Researcher: The target is a BlaI/MecI/CopY family transcriptional regulator from Planctomycetia: MGARKPKRVTDAELGVLRVLWNKDSLTAKEITEEVYPGGAESEFASVHSFLQRLERKGLVERDRSGFVHLFKANVSPTEIAGEELSQLVERMGEGSIAPMIMQLVAQKRIGRKDAEEIRRLIDKYSK

The starting design is an 83-residue minibinder: SSSEEAEIKVLVVVLKILLFGIEKMLDGEMSEEEGEADVSEFLKRLAAARRAKAKEGEVVTPEEAYEIAREVLGEERFREFLQ

A model of the two together, with the target as the first chain:
Amino acid sequence: MGARKPKRVTDAELGVLRVLWNKDSLTAKEITEEVYPGGAESEFASVHSFLQRLERKGLVERDRSGFVHLFKANVSPTEIAGEELSQLVERMGEGSIAPMIMQLVAQKRIGRKDAEEIRRLIDKYSK
Amino acid sequence: SSSEEAEIKVLVVVLKILLFGIEKMLDGEMSEEEGEADVSEFLKRLAAARRAKAKEGEVVTPEEAYEIAREVLGEERFREFLQ
């Protein structure tokens, strides 16, 4: 059964989850408006596809009791962050990522602007 | 859960060690080779600790992650790292 894969999400799927974490249950249209303000019908189809994939992974649940379906997150930010940490540490522990990052710094392709962004992430998650 | 909270805090330590290496290199206080060695050694030890803890159904605590950083960086760099 291929349904037992880790709870990995794409960046697009994470964008949907972030909206749901900040709001109560939402319709697909409301989610689309939050992710893509002023979005076209093609963005709605994309968001609906992300919601279906998240639902299949068990990370989002759909309430079908009303005329319009409502979606809510069925996973916490901490659970997703824990999965991402596990994947990051496993990959970096295999030895390839730190050399790549340091090489990019030495080549001046990672600079103080990037360091400031990392510091903002640290501050956000240190609370 | 407290395990999930611990894992978030360990992620913060990973981000802090990466940032430390980056900033020391940008400031000219650490060579590419030194930055690579310290950050790689930390990540290698953290991965090993996570695997060992997982066999017991446990997670690495933030305190254990900081101790790994102390061992890798040494006392003086570790004090700078904490700031």

Where does it sit?

Modeller: Its first two helices cover a largely helical, hydrophobic surface including target L85, V89, M102 and I122, and binder E23 and D27 form salt bridges with target R119 and R112. All structures and outcomes here are predictions, untested by experiment.

Researcher: L11I and K16I alter the binder's first helix, where L11 touches target L85 and K16 touches target I122. Is tighter binding predicted?

Modeller: No, weaker, with no reliable pose. Isoleucine branches near the backbone and may suit this helix less well, but neither substitution can be blamed alone.

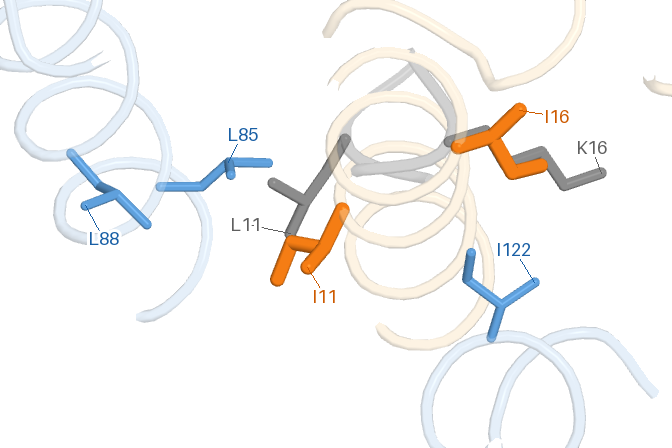
L11I and K16I beside target L85, L88 and I122, with old side chains gray, new ones orange and target residues blue. The close-ups each come from a single predicted structure, whose polar contacts are dashed; the description keeps to bonds found in a majority of the models.

Researcher: In the second helix, binder G35 grazes target M102. Is predicted binding stronger or weaker with G35A?

Modeller: Stronger, so G35A is kept. A35 rests against target M102, and binder L18 gains contact with target I101. The methyl group probably fills a small gap while steadying the helix.

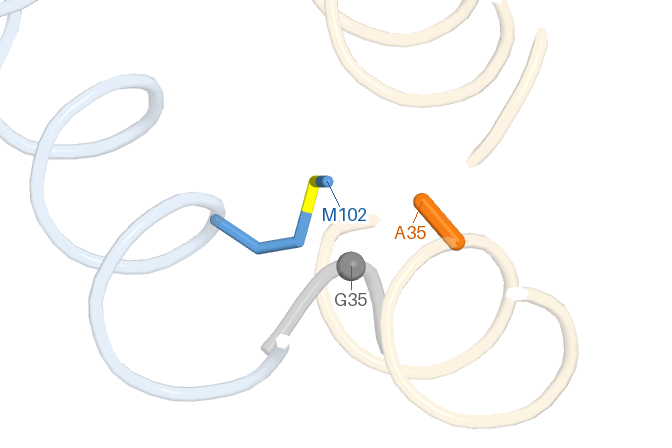
G35A beside target M102.

Researcher: Binder G21, in the first helix, also grazes target M102. Does G21W improve complementarity?

Modeller: No, predicted binding worsens greatly, and no dependable pose emerges. There is probably no room for tryptophan.

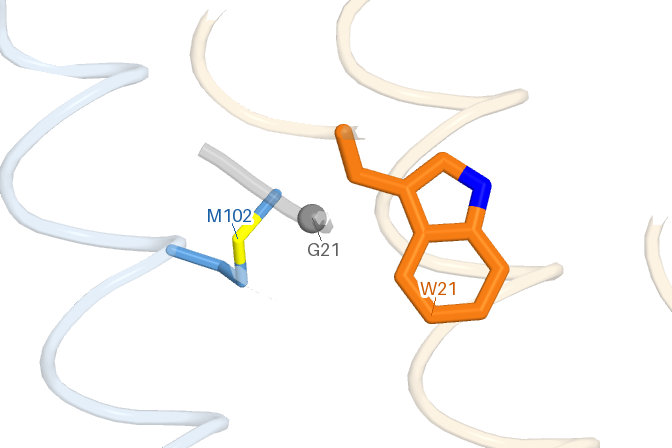
G21W beside target M102.

Researcher: K9Q is in the first helix and V60A in a loop; neither old residue steadily touches the target. Does this variant bind more tightly than the best design so far?

Modeller: Yes, it is predicted to, and both are kept. Q9 hydrogen-bonds to the backbone of target Y125 and K127 and lies against S126 and K127, while A60 makes no steady contact. Binder E5 and V12 also gain contacts with that tail. Glutamine's amide plausibly anchors it, though K9Q is not isolated.

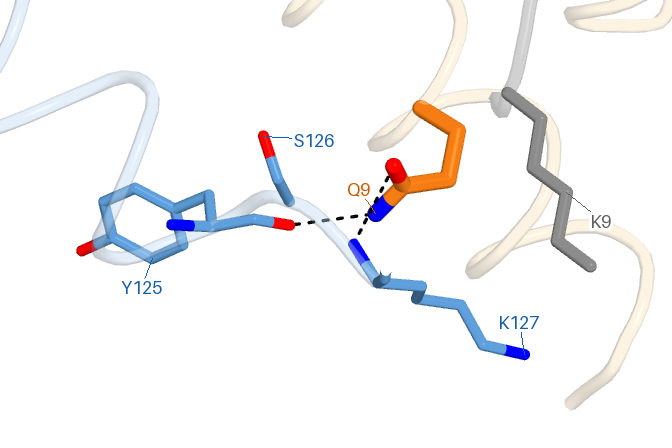
K9Q beside target Y125, S126 and K127.

Researcher: In the first helix, binder L15 touches target I122, while L26 touches target V105, G111 and R112, with a backbone hydrogen bond to R112. Stronger or weaker with L15F and L26F?

Modeller: Far weaker in the prediction, with no trustworthy pose. Either ring may be too bulky for a leucine's space.

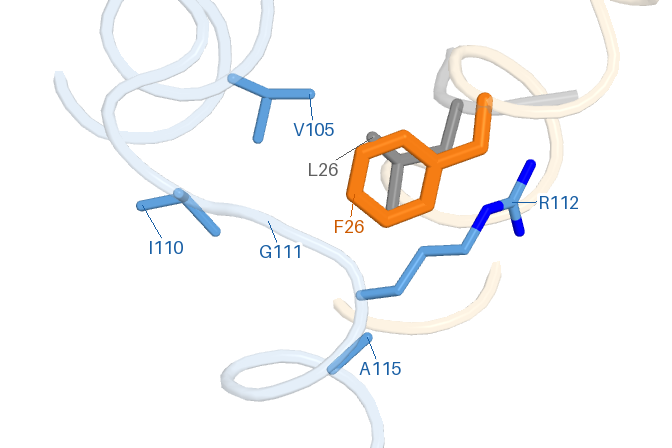
L26F among target V105, G111 and R112.

Researcher: Binder V12 lies against target Y125 and S126, and second-helix A47 skims target V89, E90 and G93. Do V12D and A47E improve the fit?

Modeller: No, modelled binding is much worse, and the pose is uncertain. Burying aspartate is probably costly, and glutamate may repel target E90; either could be responsible.

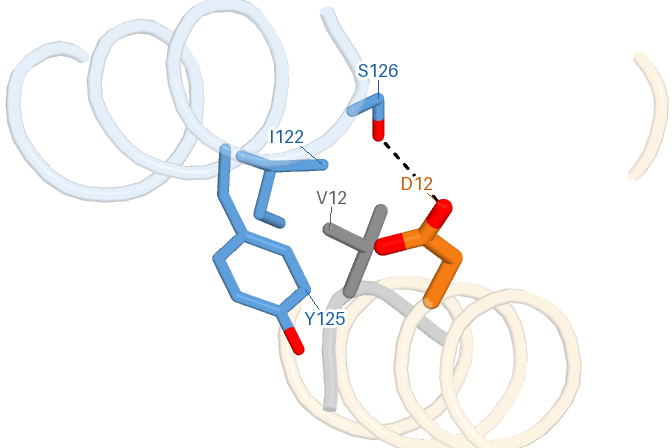
V12D beside target I122, Y125 and S126.

Researcher: In the binder's second helix, E32 touches target M102 and A106, and E36 touches target P99 and M102. Do E32D and E36Y tighten binding?

Modeller: No, it is predicted to be far weaker. D32 only brushes target A106, Y36 only brushes M102, and binder A35 and V39 lose their packing. The shorter acid or the larger ring may unseat this helix.

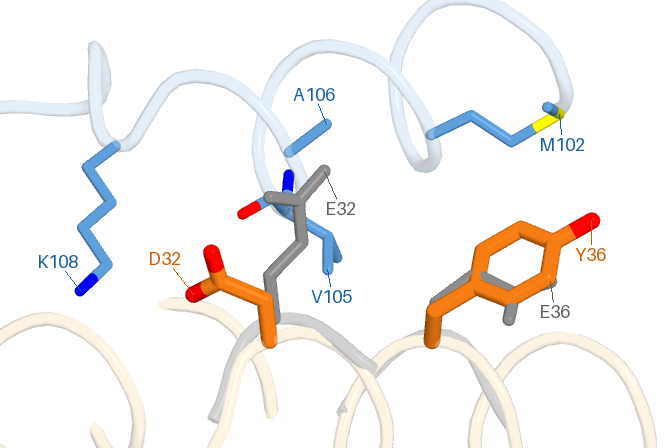
E32D and E36Y near target M102 and A106, with the old binder overlaid on the new pose.

Researcher: Binder E4, early in the first helix, touches target T78, and L26 sits against target V105, G111 and R112. With E4N and L26F, stronger or weaker?

Modeller: Weaker, by prediction. Both keep their packing partners, but F26 loses the backbone hydrogen bond to target R112. The ring may displace the backbone, though E4N could contribute.

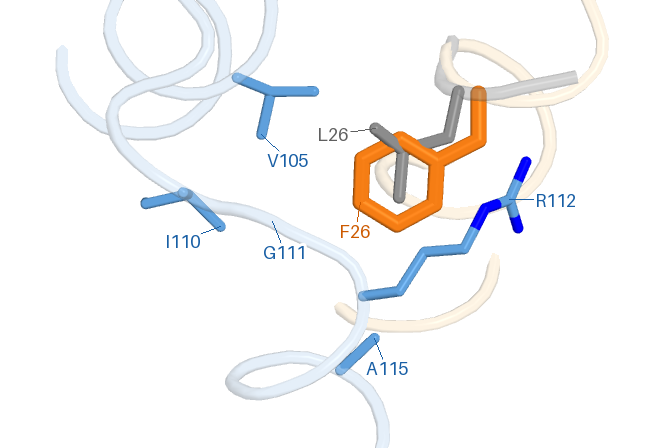
L26F beside target V105, G111 and R112.

Researcher: Does E36W, replacing the glutamate against target P99 and M102, improve complementarity?

Modeller: No, computed binding worsens sharply. W36 keeps those partners and reaches target A98, but binder V39 loses A98 and binder R51 loses target E90. The ring seems to gain contact at other residues' expense.

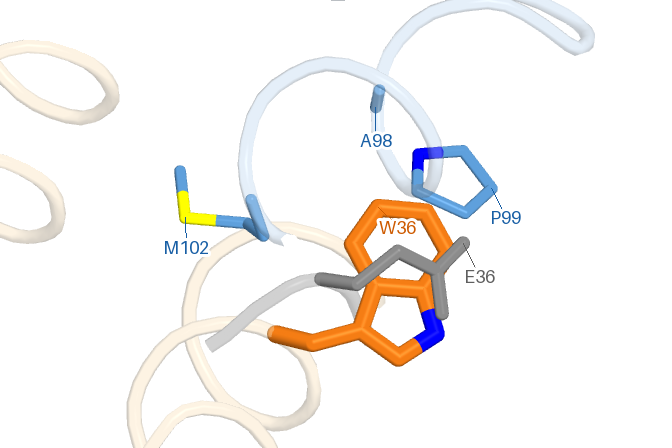
E36W beside target A98, P99 and M102.

Researcher: Binder E32 touches target M102 and A106. Further along that helix, R50 hydrogen-bonds to target S86 and touches S86 and V89. Do E32Q and R50A give tighter binding?

Modeller: Yes, in the prediction, and both are carried forward. Q32 retains target M102, and A50 retains packing with S86. Binder E4 trades target T78 for a salt bridge with R18, while binder S3 and V10 gain target T78 and L85, respectively. Removing the long arginine may let the binder settle differently, but the substitutions' effects cannot be separated.

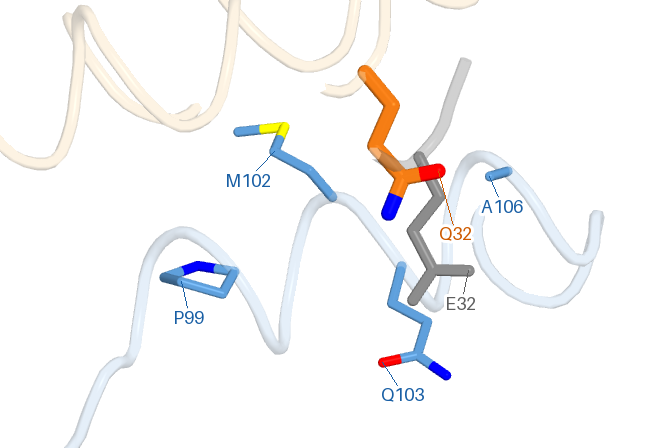
E32Q near target P99, M102, Q103 and A106.

Researcher: In the first helix, binder E5 touches target K127, and E7 touches target L85 close to the like-charged E84. Stronger or weaker with E5Y and E7M?

Modeller: Neither; predicted binding is about equal, so they are not kept. M7 retains target L85, but Y5 only skims K127, and binder Q9 loses target S126 and K127. Relieved repulsion might offset those losses, or both effects may be small.

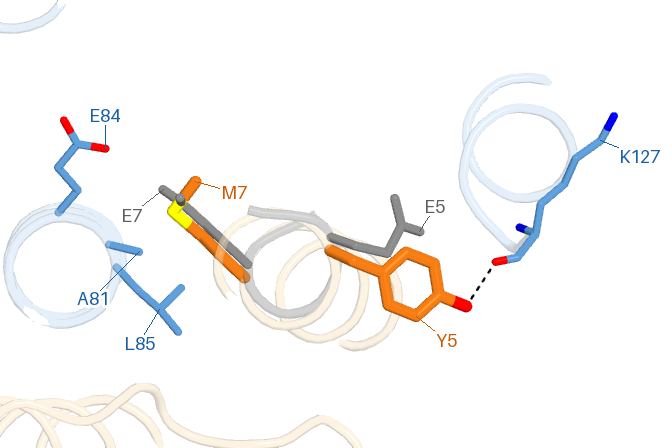
E5Y and E7M near target E84, L85 and K127.

Researcher: Binder V10 touches target L85, and loop residue E58 brushes target T78 and G82. Do V10F and E58D improve the fit?

Modeller: No, predicted binding worsens. F10 adds target V89, and D58 stays peripheral. Binder E4 loses its salt bridge to target R18, and binder R51 its bonds to target E83 and S86. The ring may wedge these polar partners apart, though it is not tried alone.

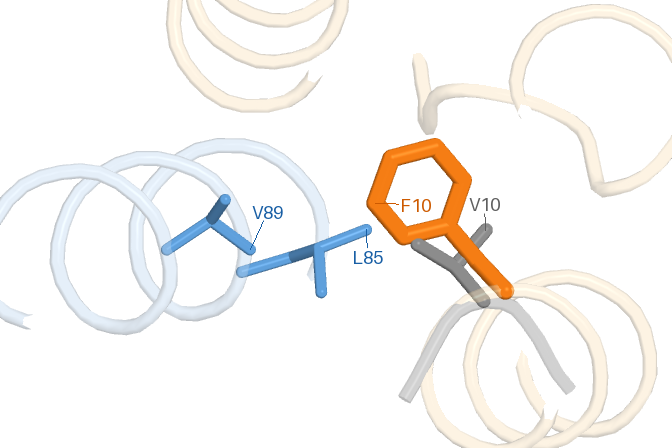
V10F beside target L85 and V89.

Researcher: Does E7M alone, replacing the glutamate by target E84 and L85, bind more tightly than the best design so far?

Modeller: No, modelled binding is essentially unchanged, and it is not adopted. M7 still touches target L85, so the repulsion it removes probably costs little.

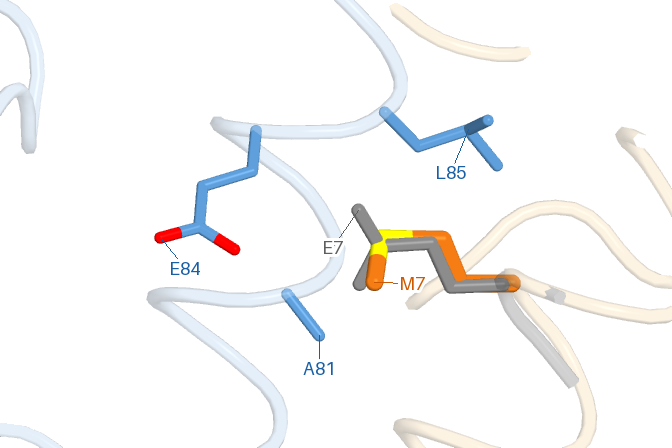
E7M beside target A81, E84 and L85.

Researcher: E58Q neutralizes the loop glutamate that brushes target T78 and G82. Stronger or weaker?

Modeller: Neither; the prediction is about equal, so E58 stays. Q58 makes the same glancing contacts, suggesting that this charge matters little.

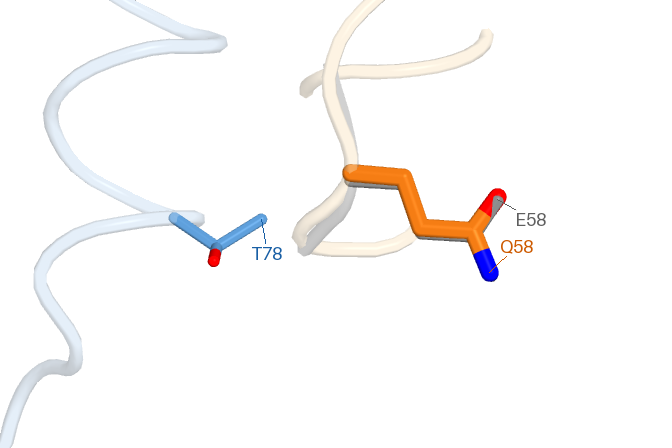
E58Q beside target T78.

Researcher: L26P replaces the leucine that touches target V105, G111 and R112 and hydrogen-bonds to R112. Is complementarity better?

Modeller: No, predicted binding is far worse, with no reliable pose. Proline probably distorts the helix end while giving up leucine's packing.

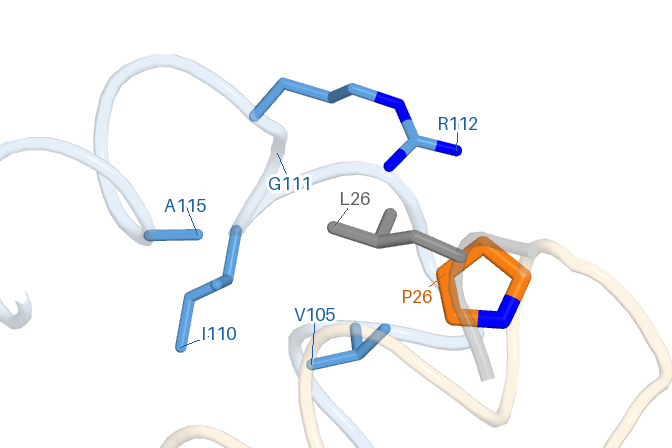
L26P overlaid on the earlier design's pose, near target V105, G111 and R112.

Researcher: Now E7M, by target E84 and L85, comes with R51K. Binder R51 forms salt bridges with target E83 and E90 and a hydrogen bond with S86. Is binding tighter?

Modeller: No, it is expected to be essentially unchanged, and neither is kept. M7 retains target L85, while K51 merely grazes S86. The contacts do not explain why losing those bonds costs so little.

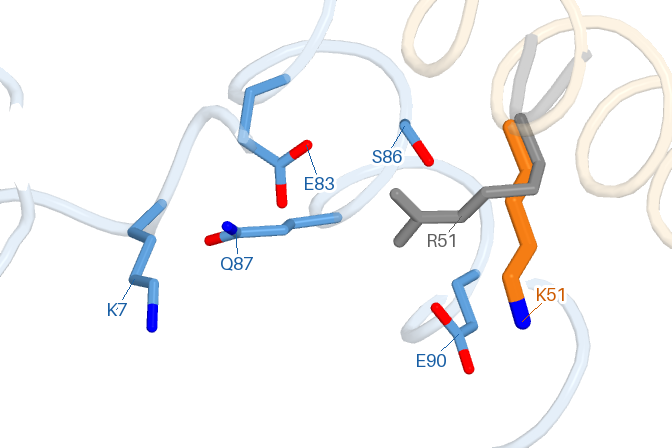
R51K near target E83, S86 and E90.

Researcher: In the binder's loop, E58 brushes target T78 and G82, and A60 brushes target L85. Stronger or weaker with E58I and A60P?

Modeller: Weaker, as modelled. I58 skims target T78 and P60 settles against L85, but binder E4 loses its bridge to target R18, and binder R51 its bonds to target E83 and S86. A stiffer loop may shift the helices.

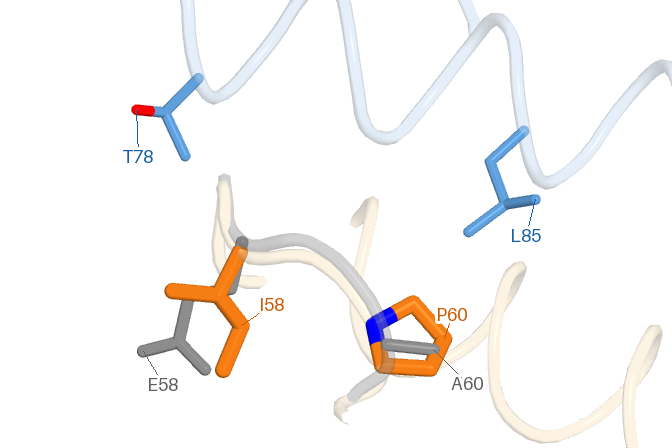
E58I and A60P beside target T78 and L85.

Researcher: Binder L26 lies against target V105, G111 and R112, and second-helix V39 against target A98. Do L26R and V39R improve complementarity?

Modeller: No, predicted binding worsens greatly, and the pose is uncertain. Both put long, charged side chains at nonpolar contacts, which is probably costly, and R26 may also repel target R112.

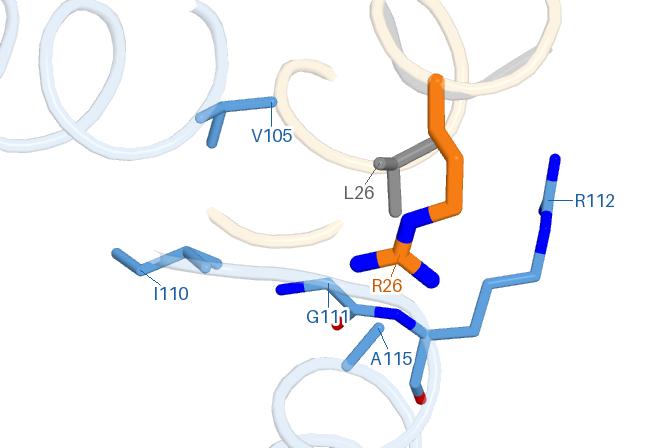
L26R overlaid on the earlier design's pose, near target V105, G111 and R112.

Researcher: Which design is best overall?

Modeller: The one carrying K9Q, E32Q, G35A, R50A and V60A. It has a confidently modelled interface and is predicted to bind far better than the start: SSSEEAEIQVLVVVLKILLFGIEKMLDGEMSQEEAEADVSEFLKRLAAAARAKAKEGEVATPEEAYEIAREVLGEERFREFLQ

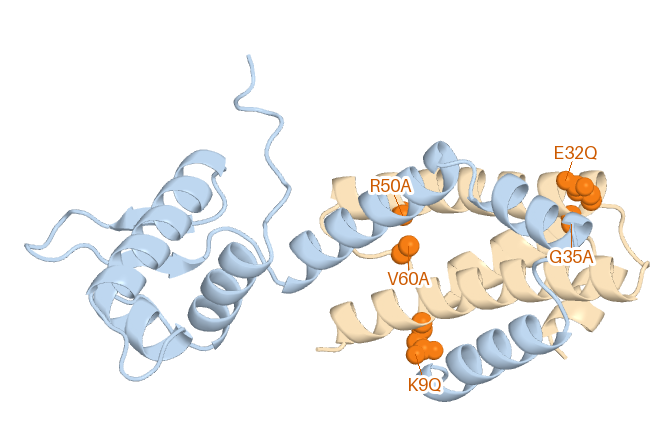
The final complex, with the target pale blue, the binder pale orange and side chains that differ from the start as orange spheres.

Researcher: What does this target want from a binder?

Modeller: The predictions favor a nonpolar face of moderately sized side chains. Binder V10, L11, V12, L15, L19, I22, M25 and L26 supply it on the first helix, with V39, L43 and L46 on the second. Around target M102, they favor alanine at binder 35, glycine over tryptophan at 21, and glutamate over aromatics at 36. At the edges, binder Q9 hydrogen-bonds to the target's tail, and E23 and D27, never varied, pair with target arginines. Binder Q32 and A50 are favored as a pair, while the acids at 7 and 58 seem dispensable.

The predictions argue against large rings in the packed face and charges at nonpolar contacts, though much of that evidence comes from paired substitutions. They also favor leaving binder L26 and its backbone hydrogen bond intact, since every variant replacing it fares worse.